A phenylalanine in a loop marked the site studied here, on an HTH marR-type domain-containing protein from Halorientalis. The site also took in small and aliphatic residues on helices and several charged residues in loops.

Target sequence: MSDAITAFERRLLSELATEERPPAALAVALDTDLGTILETTAALQARGLLERQGFDTCRLTDRGREHLAERPA

Starting minibinder, 89 residues: DERRLLRRMRKNLRAFLELLDSPGAREQYRVVYEQFSYMVSASDFARRIFSSLRRALPPPAEDDEELEEDIEELKEVIREALEIVEELL

All structures and binding effects described here were computed, and none was measured. In each round, swaps were made in the parent, the best binder up to that point, and the variant was compared with it.

Round 1 introduced L5E/Q28N, in binder helices 1 and 2 respectively. The starting design could not be placed reliably on the target, so neither old residue had assignable contacts. After the swaps, the binder was predicted to bind tighter, and it became the parent. N28 lay against target D33 and hydrogen-bonded to the backbone of target L34, while E5 found no lasting partner. The shorter amide may have suited that backbone, although neither swap was tested alone.

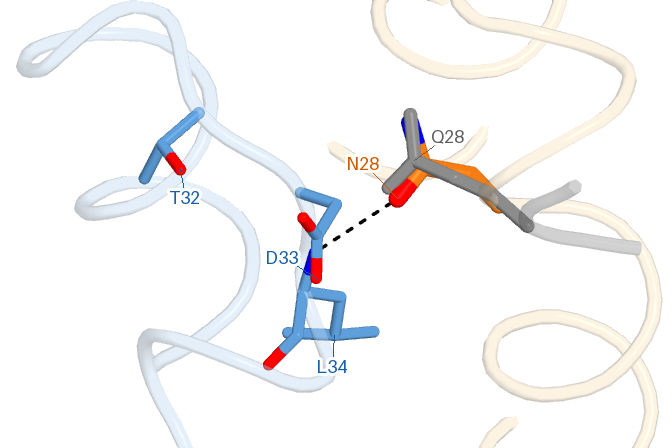
Q28N near target T32, D33 and L34, with the old side chain in gray, the new one in orange and target residues in blue. Only one of the repeated predictions is pictured each time, with dashes for its possible hydrogen bonds; the description keeps to bonds found in a majority of the models.

Round 2 tested E18A/Q35Y. Binder E18 had rested on target V28, and binder Q35 had grazed target L34, L38 and F55. The predicted affinity was far lower. The variant had no dependable binding position, and the loss could not be apportioned between trimming one side chain and enlarging the other.

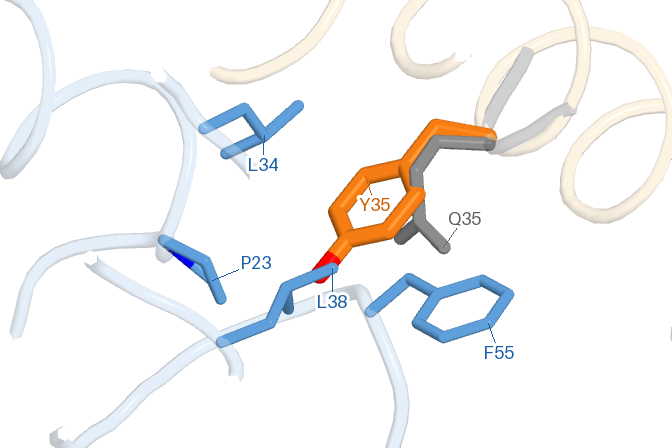
Q35Y near target P23, L34, L38 and F55.

In round 3, N12M replaced a helix 1 asparagine that touched target P22 and hydrogen-bonded to the backbone of target D56. Relative to the parent, it was expected to bind much worse. No reliable complex emerged, plausibly because methionine is longer and cannot reproduce the amide's hydrogen bond.

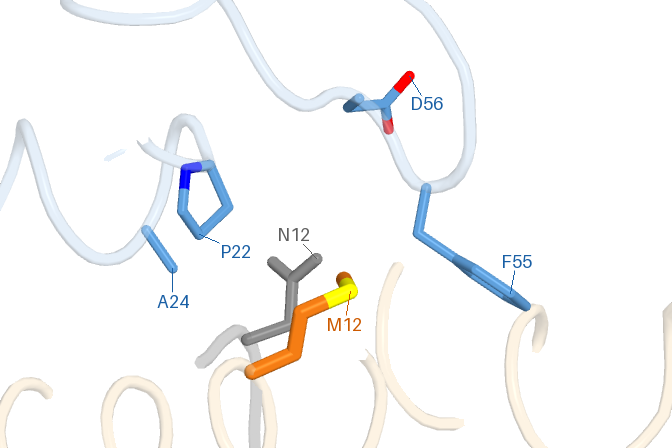
N12M near target P22, A24, F55 and D56.

Round 4 made R8Y/K11E in helix 1, where R8 had contacted target D56 and K11 had contacted target P22. The binder was predicted to bind much tighter, and both swaps were carried forward. Y8 hydrogen-bonded to target E20 and lay against target T57. E11 formed a salt bridge with target R21 and touched target P22 and A25, despite the like charge of target E19 nearby. Elsewhere, binder N12 gained a hydrogen bond to target D56, and binder M39 and A42 met target F55. The new polar pairings may together have seated both helices better, but their separate contributions were unresolved.

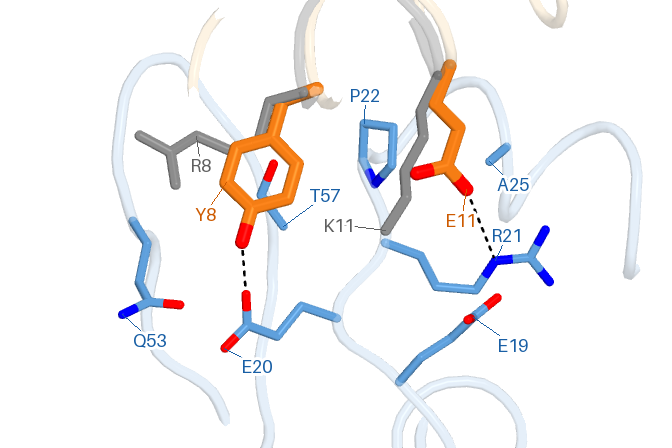
R8Y/K11E near target E19, E20, R21, P22, A25 and T57.

Round 5 applied Q35Y alone, at a helix 2 glutamine that now sat against target L38. The modelled affinity was lower. Y35 kept that contact, reached target F55 and D56, and hydrogen-bonded to the latter. However, binder A15 lost target A25, and binder L19 lost target A24. The larger ring apparently gained its local contacts at the expense of the fit of helix 1.

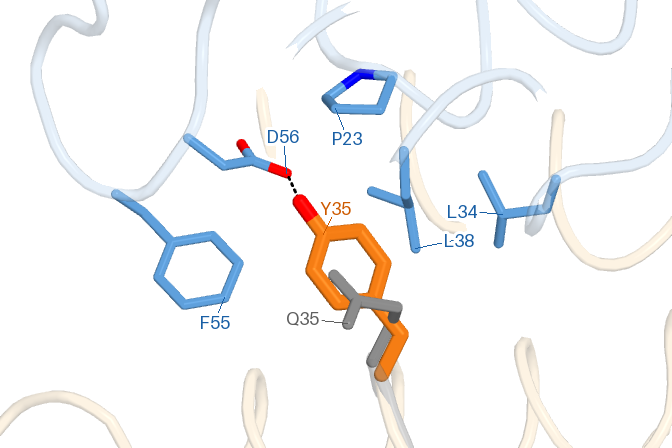
Q35Y near target P23, L34, L38, F55 and D56.

Round 6 combined A15P/L19A in helix 1. A15 had nestled against target A24 and A25, and L19 against target A24, A27, V28 and L34. Compared with the parent, the variant was computed to bind far worse. The binder's placement became uncertain. Proline tends to disrupt a helix and alanine offers much less hydrophobic surface than leucine, so either could have been responsible.

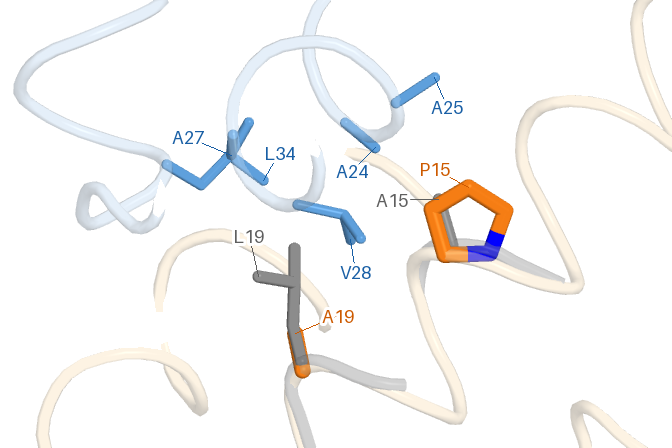
A15P/L19A near target A24, A25, A27, V28 and L34.

Round 7 tested A15N/E18A, changing the alanine on target A24 and A25 and the glutamate on target V28. After these swaps, the binder was expected to bind much more loosely. N15 touched all of those target residues, but A18 only brushed V28. Binder E11 moved away from target A25 and E19, and target F55 lost binder Y38 while gaining binder E5. A larger, polar residue against a nonpolar patch may have shifted the binder, though the shortening at position 18 could also have contributed.

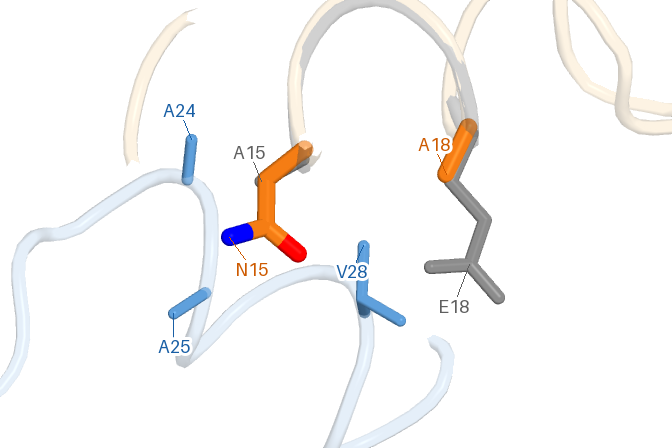
A15N/E18A near target A24, A25 and V28.

Round 8 made R4K/L19M. Binder R4 had only skimmed target Q53, whereas L19 occupied the hydrophobic patch of target A24, A27, V28 and L34. The computed affinity was far lower. The variant lacked a well-defined binding mode. Flexible methionine may have fitted the patch less well than branched leucine, but an effect of R4K was not excluded.

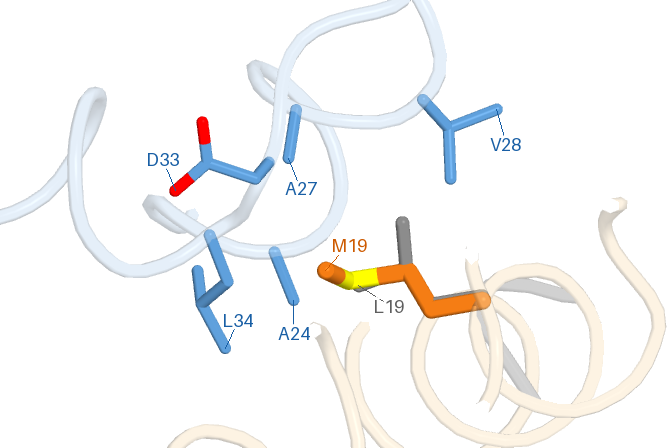
L19M near target A24, A27, V28, D33 and L34.

In round 9, Y8L/L19F changed the same leucine along with the tyrosine that engaged target E20 and T57. Relative to the parent, this variant was predicted to bind much worse. It could not be positioned with confidence. Leucine at position 8 had no hydroxyl to offer target E20, and phenylalanine may have been too bulky for the patch; either might explain the result.

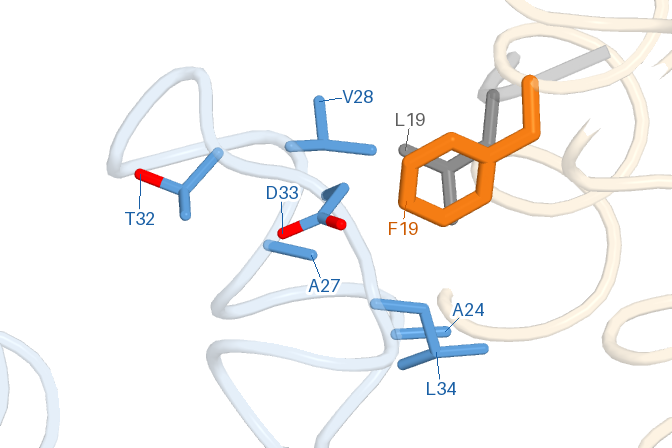
L19F near target A24, A27, V28 and L34.

Round 10 isolated binder position 19 with L19S, replacing the leucine that lay on target A24, A27, V28 and L34. Afterward, the binder was expected to bind far more loosely. No trustworthy arrangement of the two chains was found. This single swap tied the loss to position 19, presumably because a small, polar serine could not cover the nonpolar surface.

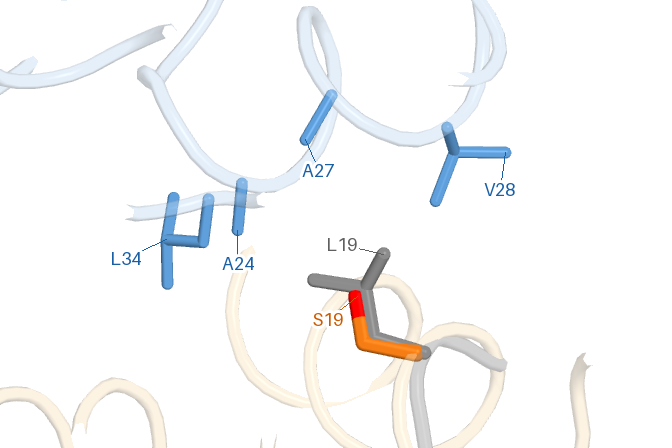
L19S near target A24, A27, V28 and L34.

Round 11 introduced A15V/E27N. Binder A15 had faced target A24 and A25, and E27, in binder helix 2, had touched the similarly charged target D33. The modelled affinity was much lower. The complex was too uncertain to assign contacts. Removing a charge repulsion would ordinarily help, which suggested crowding by the branched valine, although the swaps were not separated.

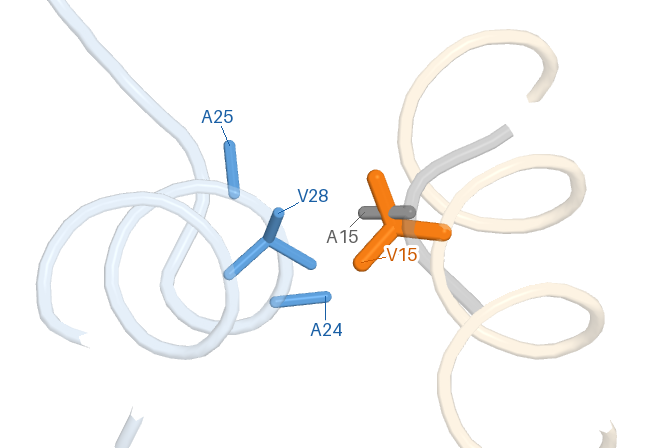
A15V near target A24, A25 and V28.

Round 12 tested E11D/A15R, at the glutamate paired with target R21 and the alanine against target A24 and A25. Against the parent, it was computed to bind far worse. The binder had no clear place on the target. Aspartate may have been too short to hold the salt bridge, or arginine too large for the space alanine had filled.

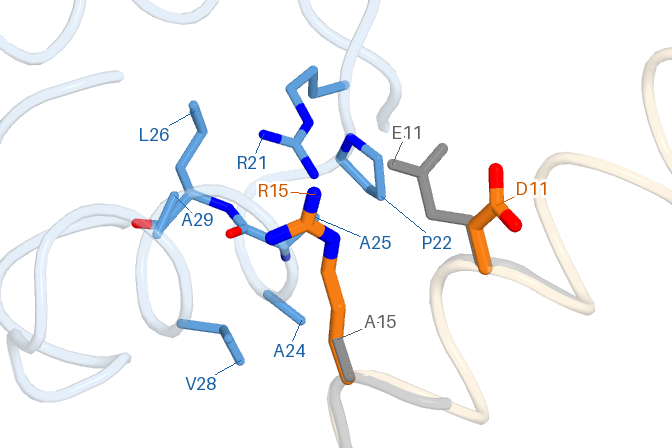
E11D/A15R near target R21, P22, A24, A25 and V28.

In round 13, R4I replaced the helix 1 arginine that made glancing contact with target Q53. After the swap, the binder was predicted to bind tighter, and this variant became the parent. I4 had no persistent contact with the target, so the contacts did not explain the gain.

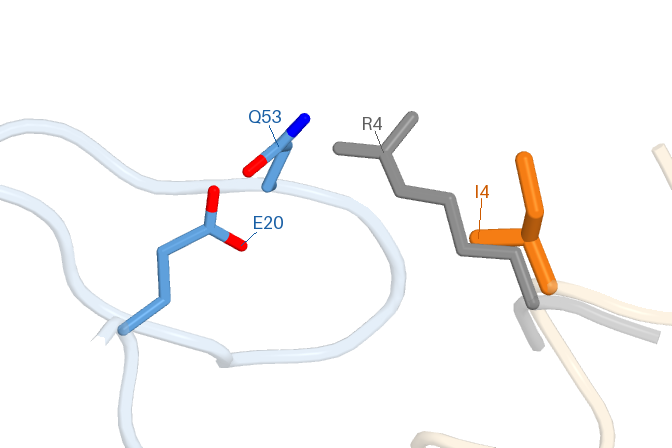
R4I near target E20 and Q53.

Round 14 made M9K, at a helix 1 methionine with no stable target partner. The predicted affinity was lower. K9 formed a salt bridge with target D56, but binder N12 lost its hydrogen bond to that aspartate, and the negatively charged binder E5 came close to it. Binder M39 also left target F55, while binder Y8 settled against target E20 and binder E11 drew away from target E19. The new ion pair seemed to displace interactions worth more than it added.

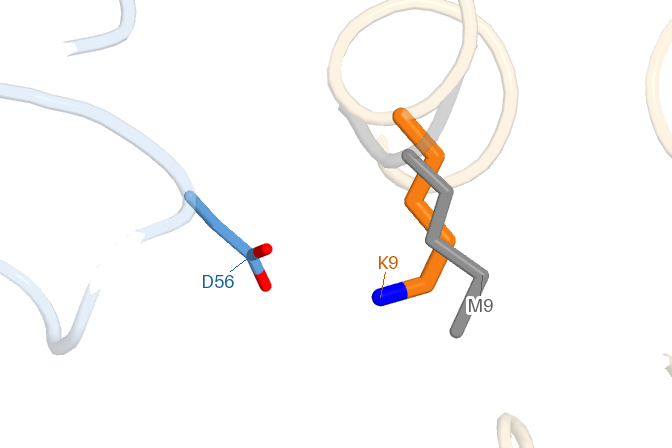
M9K near target D56.

Round 15 tested V31A in helix 2, where the valine had rested on target L34 and G35. Relative to the parent, V31A was expected to bind worse. A31 retained only target L34. Binder N12 lost its hydrogen bond to target D56, binder A15 and E11 parted from target A25 and E19 respectively, and binder E5 and Y8 reached target F55. Valine's bulk may therefore have helped set the orientation of the whole binder.

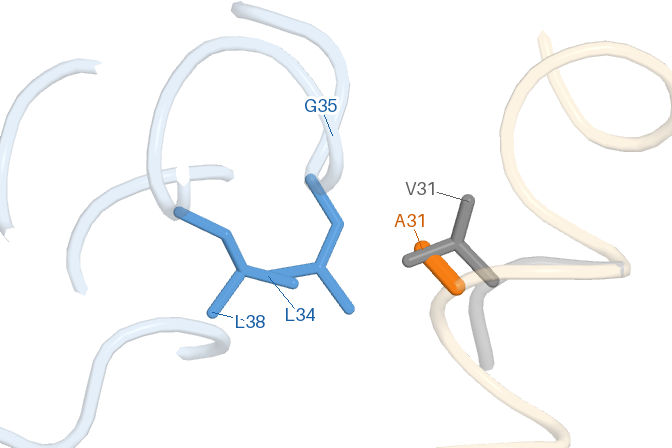
V31A near target L34, G35 and L38.

Round 16 applied Q35Y to the parent carrying I4, in which the glutamine still contacted target L38. The binder was predicted to bind much more loosely. Y35 touched target F55 and D56 and hydrogen-bonded to the aspartate, this time without contacting target L38. As in round 5, binder A15 lost target A25 and binder L19 lost target A24, supporting the inference that tyrosine here disturbed the seating of helix 1.

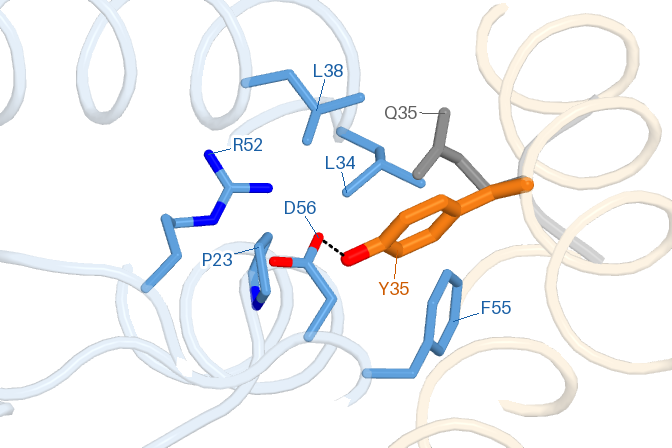
Q35Y near target L34, L38, R52, F55 and D56.

In round 17, M39G removed a helix 2 side chain that lay against target F55. The modelled affinity was far lower. G39 scarcely reached the ring, and binder Y38 and A42 lost it as well. Binder Y8 moved against target E20, and binder E11 away from target E19. Methionine probably supported the cluster around target F55, and glycine may also have destabilized the helix.

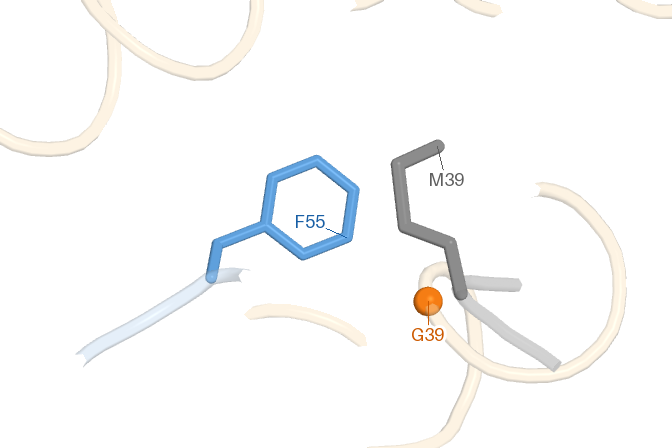
M39G near target F55.

The best design overall came from round 13 and carried R4I/L5E/R8Y/K11E/Q28N. It was predicted to bind far better than the start, with a confidently modelled interface.

Final sequence: DERIELRYMRENLRAFLELLDSPGARENYRVVYEQFSYMVSASDFARRIFSSLRRALPPPAEDDEELEEDIEELKEVIREALEIVEELL

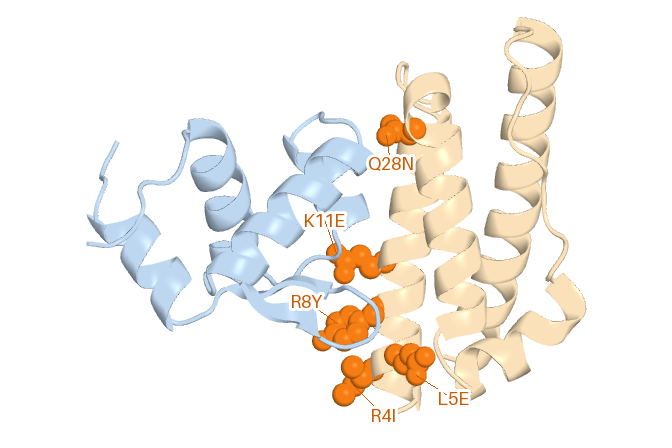
The final complex, with the target in pale blue, the binder in pale orange and side chains that differ from the start as orange spheres.

Taken together, the predictions favored two binder helices with a close nonpolar fit and polar pairings alongside it. On helix 1, they favored leucine at position 19 against target A24, A27, V28 and L34, with a small A15 on target A24 and A25 and with E18 on target V28. The evidence for positions 15 and 18 came only from combined swaps. The target's charged loops were best matched by an amide at binder position 12 for target D56 and, as a pair, by tyrosine at 8 for target E20 and glutamate at 11 for target R21. Isoleucine was preferred to arginine at position 4, for no evident structural reason.

On helix 2, the favored design placed N28 at the backbone of target L34, V31 on target L34 and G35, and Q35 on target L38, while M39 joined Y38 and A42 around target F55. The predictions argued against shrinking the hydrophobic side chains at binder positions 19, 31 and 39, replacing the amide at 12 with methionine and, less certainly, enlarging position 15. They also disfavored tyrosine at 35 and lysine at 9, each of which gained a bond to target D56 while established contacts were lost elsewhere.